The starting design was a 74-residue minibinder, two helices and a short C-terminal tail, set against a bacterial DNA alkylation repair protein.

Target sequence: MTSPNDVSLVPRIEAELRRRGDPKRAEGAKRYLKSELTFVGADTRTVREAARGVIRELAPLNRAGLLALVDDLWPRGIFELRALAVELLKARCAVLLARDHRLIERLIRDSQTWAFVDFLAIQVAGPLVVRFPDLGTVLDRWAADSDFWVRRAAMLALLLPLRRGAGDFGRFSRYADGMLEEREFFIRKAIGWVLREVAKKRPKLVDAWLAPRIRRASGVTVREAVRYLPPKRREALLAARAGATGSPRRPSHVISRMTPVGS

Starting binder sequence: MSRDERRDRRMEKFEREIGKKLEKLEKLEKKLKEMERNMGFDDKKKYEELKEEYEIVMEELFDEAHEFMSPIMD

Co-folded model of the target and the binder:
């Protein structure tokens, strides 16, 4: 249960973010994120300062208080208040329980933009799964979801340990292989992004995974995945994909109506 | 020039670069939609080439936005 001061807290924060907001930043961000949310134009630094201030004012922020605050911030339909909510979840993720994957999933479905989906998957869901490994079964369900944002989140939740040279590549491999032929840009890009990050420390692993799949992988995925491979391997994989996907079709081209000899 | 002025100039440059890519995407989306309405069988290769160009610009936009917004990922 929030106190009356907690209710007044969120309107105060909103007013401060609006005061510090830049209308041109708001317009630009709304355009490039293609979001129907309201934007007030506060930058990431301002939102993070607000998050630190909330944590200081409400210390100690326990799980019940955190969840109540997220439930207050999120439905207001303001981008920067949602950004504050996810920053608070990240900062206090240690107080979350395994069952809080249900909250994370709801927020992902309601995000409608890569900015919150990616943050929630990488910075909140990922650490939760590390602390509660049985949540791998929840990621398995997310990877089979009809909502591509939820499927993208399943792969990105694995990113941070994989980037560090550890993590569950087998699980990522199953998800990515199942989604490899999807036409959705954000799925294609997520597969490529995770492979790119794995390749920074384990390029042979990525080469071995991608080479047998080169005919099925999209251009988006392959261009991203090969970025940090040795140049000869990158060029070989790009050439192999071009040959496989550019298999001979009769070219459409106009041939002059000159009468050929012998025809 | 103060630290605030340098930060503001970097933000303005970032917003200009994002704006250029958004304009390019909007033009490509318009072309793709026009082709979808009018595309005959022989236009398939052209459509796929334009779609690939669209996806490359999307890749560039996404990478620039993520790099500039790295505090979200850190």

The first helix lay along target Arg25, Arg31, Tyr32 and Lys34. The second presented acidic side chains to target Arg188, Lys189, Arg223 and Arg227, and ring-bearing ones to Trp114 and Trp193. The tail reached target Lys90, Phe119 and Gln123. All structures and effects on binding were computed, not measured. Each mutant was compared with its parent, the best design up to that point.

The first mutant, E29R, removed a salt bridge to target Lys34. Our model estimated that binding was essentially unchanged. Arg29 found no lasting partner and the binder shifted, suggesting that this bridge was dispensable.

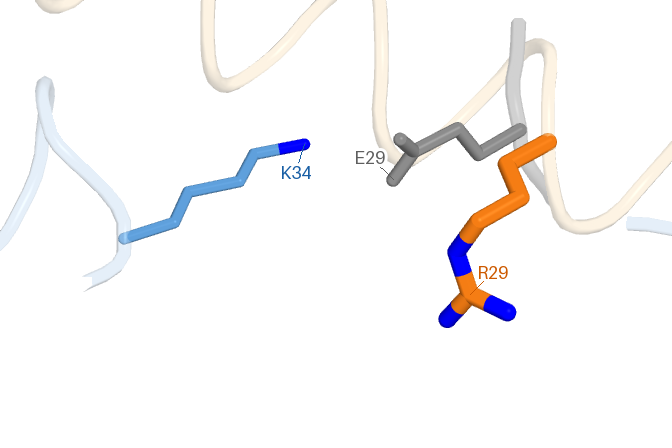
E29R near target Lys34, with the old side chain in gray, the new one in orange and target residues in blue. Here and below, any dashes link polar atoms that lie close in one sampled model; the text counts only contacts that most of the models share.

L22F/E52T/I72L replaced a leucine resting on target Arg31 and Tyr32, a glutamate paired with Arg223, and an isoleucine against Phe119. The mutant made for a predicted binder about equal to the parent. Phe22 met target Tyr32 and Lys34, while Thr52 and Leu72 only grazed the target. Binder Glu55 took up Arg223 in the shifted pose, possibly compensating for Glu52.

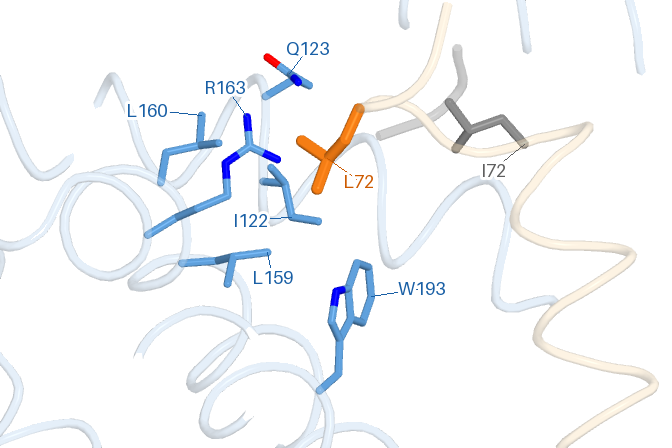
I72L near target Ile122, Gln123 and Leu160, with the old binder overlaid on the new pose.

E15P altered a first-helix glutamate that brushed target Arg25. Notably, predicted binding hardly moved. Pro15 made no regular contact and the pose shifted. Proline usually disrupts helices, but this position apparently tolerated it.

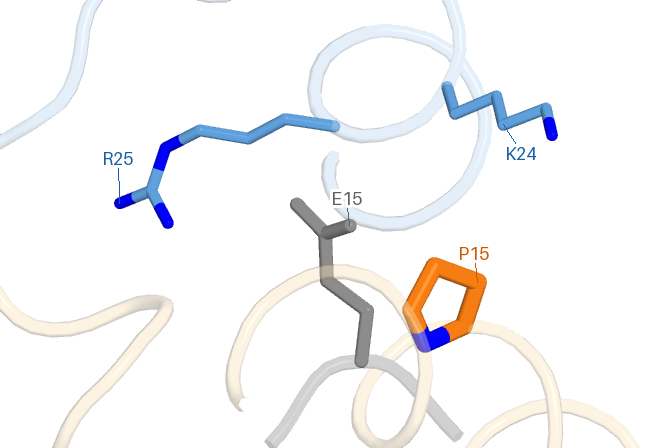
E15P beside target Lys24 and Arg25.

D42L/K45R changed two second-helix residues that had no persistent target contact. The model estimated about the same binding. Neither new side chain engaged the target, which probably explains the indifference.

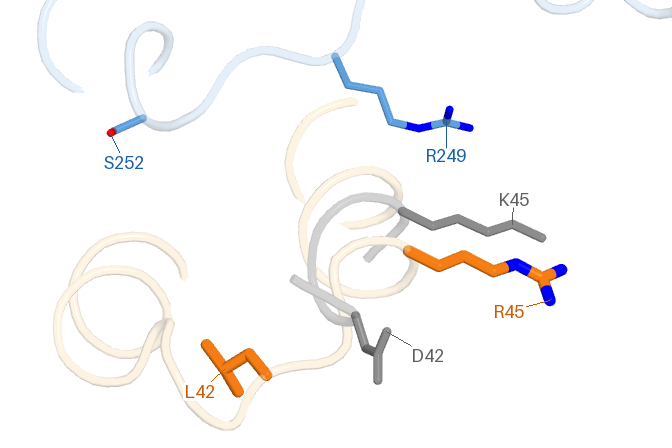
D42L and K45R near target Arg249 and Ser252.

G19D/E55Q replaced a glycine at the edge of target Arg31 and a glutamate that paired with Arg188 and lay against Val220. The result was a worse predicted binder, which the model could not place reliably. Glutamine keeps glutamate's shape without its charge, so a lost salt bridge was a plausible cause, although Asp19 may have contributed.

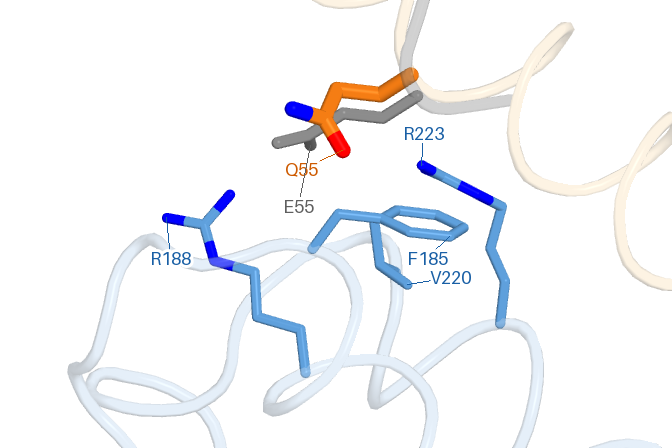
E55Q among target Phe185, Arg188, Val220 and Arg223.

E26I removed the glutamate paired with target Arg31. This substitution alone impaired predicted binding and left the pose uncertain. Isoleucine cannot complement arginine's charge. However, the same bridge had lapsed without penalty in E29R and L22F/E52T/I72L, so its loss was probably not the whole explanation.

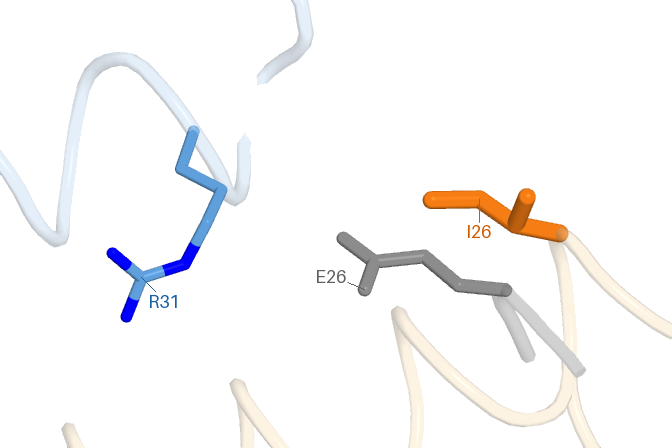
E26I beside target Arg31.

E55L/E59D/F62M changed the middle of the second helix. Glu55 had paired with target Arg188, Glu59 with Arg223, and Phe62 had lain against Trp114, Lys189 and Trp193. The model estimated diminished binding and gave no dependable pose. Removing a charge, shortening an acidic side chain and losing a ring could each have been responsible.

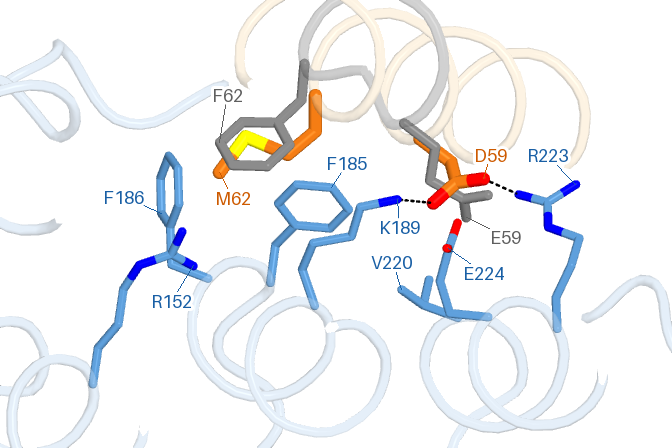
F62M and E59D near target Arg152, Phe185, Lys189 and Arg223.

K44D reversed the charge of a second-helix lysine that lay clear of the target. It made for a roughly unchanged binder in the prediction. Asp44 only skimmed target Pro248 and Pro251, suggesting that charge mattered little there.

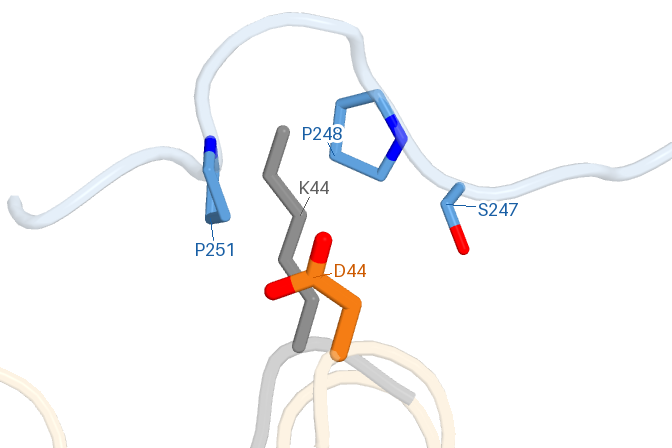
K44D near target Ser247, Pro248 and Pro251, with the old binder overlaid on the new pose.

L22F/E59Y replaced the leucine on target Arg31 and Tyr32 and the glutamate that touched Phe185 and Val220 while pairing with Arg223. The pair impaired predicted binding, and no trustworthy pose emerged. Since Phe22 had been tolerated in an earlier combination, suspicion fell on Tyr59, which put a bulky neutral ring among basic target residues.

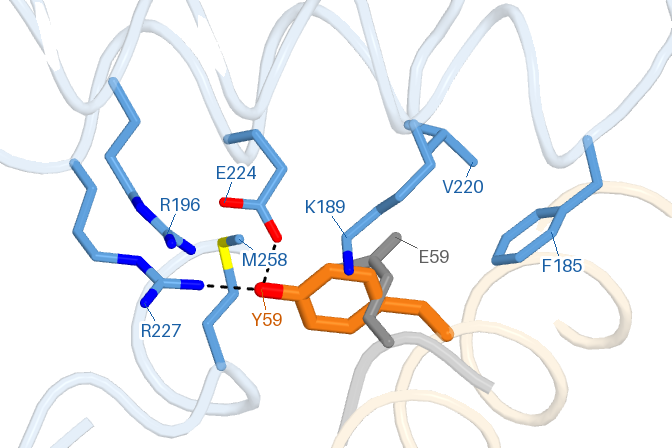
E59Y near target Phe185, Lys189, Val220 and Arg227.

R7E/E26G changed an arginine lying against the like-charged target Arg45, along with the glutamate paired with Arg31. Our model estimated weaker binding and could not settle on a placement. Glu7 should have relieved repulsion, so Gly26, a poor helix former, was the likelier cause. This agreed with E26I in suggesting a preference for glutamate at that position.

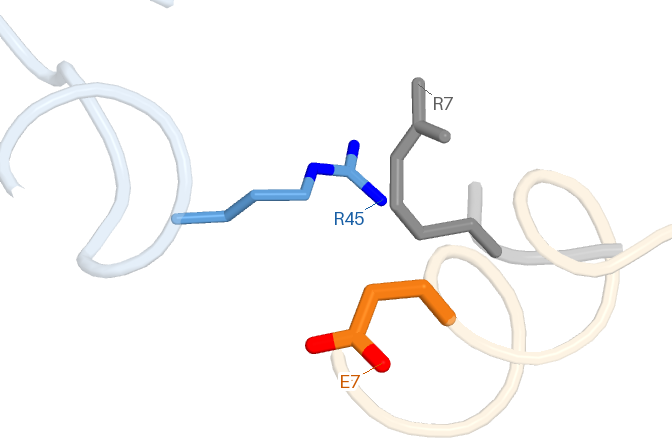
R7E beside target Arg45.

K44V/F68I/S70F changed two second-helix residues and a tail serine, none of which had regularly touched the target. The mutant was a better predicted binder and became the parent. Val44 and Ile68 remained out of contact, whereas Phe70 settled against target Trp114, Ala115, Phe116 and Phe119. In the shifted pose, binder Ile72 also reached target Asp118 and Ile122. Burying a ring in this aromatic patch was the likely source of the gain, though S70F was not tested alone.

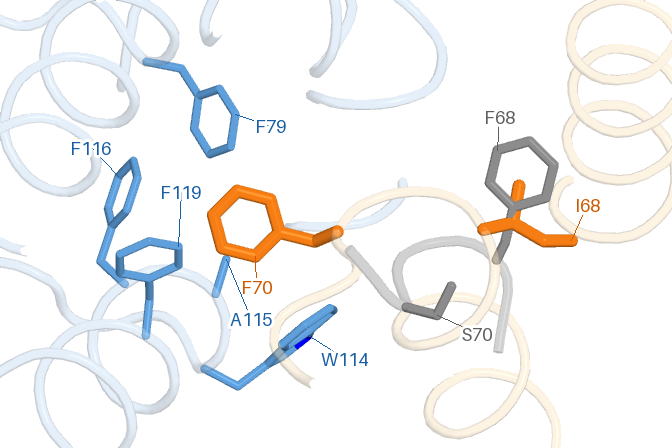
S70F and F68I near target Phe79, Trp114, Phe116 and Phe119, with the old binder overlaid on the new pose.

L22N/F62H introduced polar side chains at two hydrophobic contacts. Leu22 had rested on target Arg31 and Tyr32, and Phe62, in this parent, on Trp114, Arg152, Phe186 and Lys189. Together the substitutions improved predicted binding, and both were carried forward. Asn22 kept leucine's contacts and hydrogen-bonded to the backbone of target Gly28 and Tyr32. His62 sat against Trp114 and Trp193 and hydrogen-bonded to Asp118, Arg152 and Lys189. Each apparently preserved packing while satisfying nearby polar groups, but their contributions could not be separated.

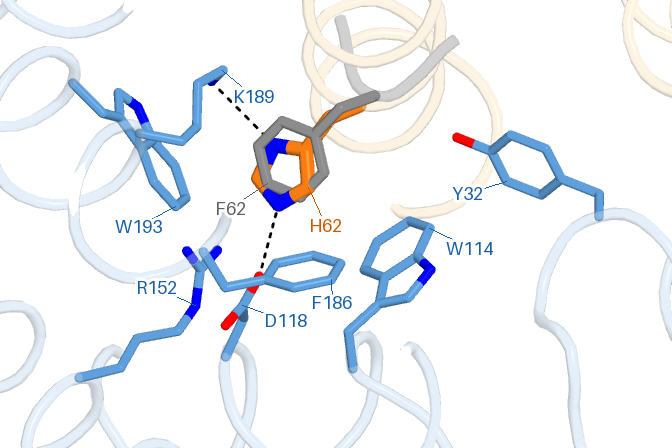
F62H among target Trp114, Asp118, Arg152, Lys189 and Trp193.

M73R replaced a tail methionine lying on target Ile122, Leu159, Leu160, Arg163, Trp193 and Glu197. The model estimated that this boosted binding, and the mutant became the parent. Arg73 occupied a different site, forming a salt bridge with target Glu87 and a backbone hydrogen bond to Gln123. It also lay against Lys90 and Arg48 despite their like charge, while binder Asp74 gained a bridge to target Arg164. These polar anchors seemed to outweigh the hydrophobic contact given up.

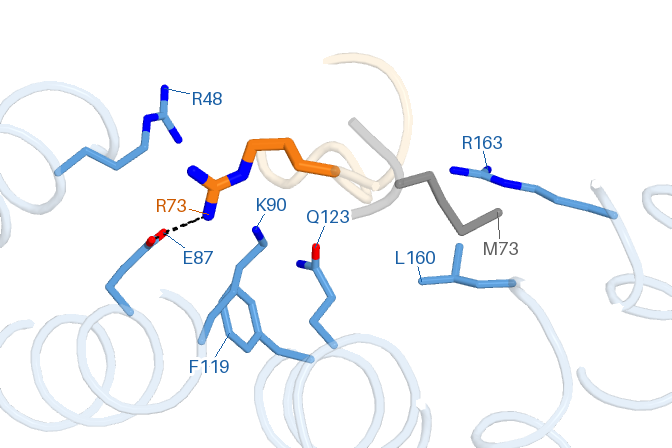
M73R near target Arg48, Glu87, Lys90 and Gln123.

D63G/R73I/D74E replaced an aspartate paired with target Lys189, Arg196 and Arg227, the arginine paired with Glu87, and the terminal aspartate paired with Arg164. The mutant made for a far worse predicted binder. Gly63 scarcely reached Lys189, Ile73 returned to the patch that methionine had occupied, and Glu74 switched to Lys90. The pose shifted, and binder His62 lost its hydrogen bond to target Asp118. Stripping charged anchors from both helix and tail probably accounted for the drop.

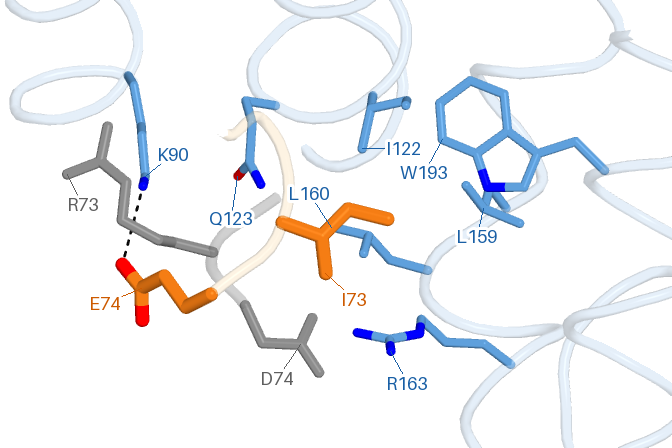
R73I and D74E near target Lys90, Leu159, Leu160, Arg163 and Trp193.

E55Q/A65I changed the glutamate that paired with target Arg188 and touched Phe185 and Val220, plus an alanine against Trp114. The combination severely impaired predicted binding. Gln55 retained only Val220. Ile65 reached Tyr32 as well as Trp114, but binder Phe14 lost Tyr32 and Asn22 lost its bond to target Gly28. Every mutant lacking Glu55 had fared worse, implicating its charge, although it was never changed alone and crowding by Ile65 may have added to the loss.

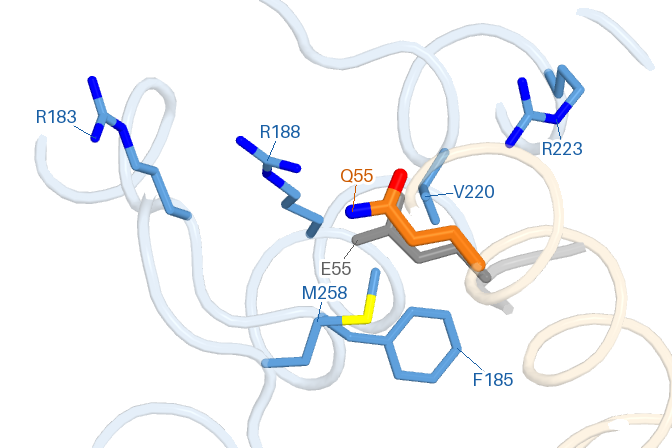
E55Q near target Phe185, Arg188, Val220 and Arg223.

F41E/D74M replaced a second-helix phenylalanine with no sustained target contact and the aspartate paired with target Arg164. Our model estimated diminished binding. Glu41 merely brushed target Arg250, Met74 found no partner, and binder His62 lost contact with target Asp118, Lys189 and Trp193. The missing terminal salt bridge was a plausible cause, though it did not directly explain the changes at His62.

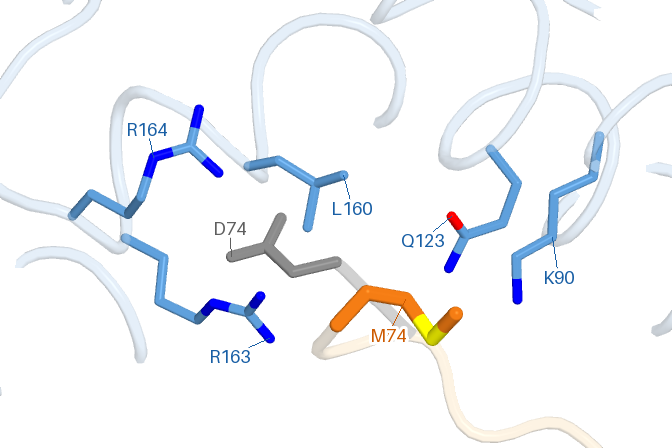
D74M near target Lys90, Arg163 and Arg164.

The best design overall was therefore L22N/K44V/F62H/F68I/S70F/M73R, which had a confidently modelled interface and far better predicted binding than the starting design.

Final binder sequence: MSRDERRDRRMEKFEREIGKKNEKLEKLEKKLKEMERNMGFDDVKKYEELKEEYEIVMEELHDEAHEIMFPIRD

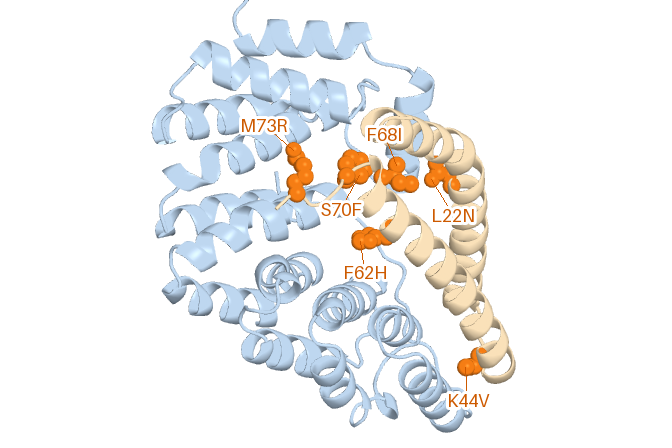
The final complex, with the target in pale blue, the binder in pale orange and side chains that differ from the start as orange spheres.

Overall, the predictions favored a binder that met this largely basic surface with well-placed acids: Glu26 at target Arg31, Glu55 at Arg188, Glu59 at Arg223, Asp63 at Lys189, Arg196 and Arg227, and Asp74 at Arg164. Arginine was preferred at binder position 73, within reach of target Glu87. Where packing and hydrogen bonding were both available, the favored side chains did both, with Asn22 at target Gly28 and Tyr32, and His62 between the tryptophans and Asp118. Position 70 suited an aromatic ring, which in the final model lay against target Tyr32, Leu33, Thr44 and Phe79. Only positions 26 and 73 among these were tested singly. Binder positions 15, 29, 42, 44 and 45 tolerated change. The predictions argued against neutralizing or shortening the anchoring acids and, more tentatively, against adding bulk at position 65 or returning to a hydrophobic residue at position 73.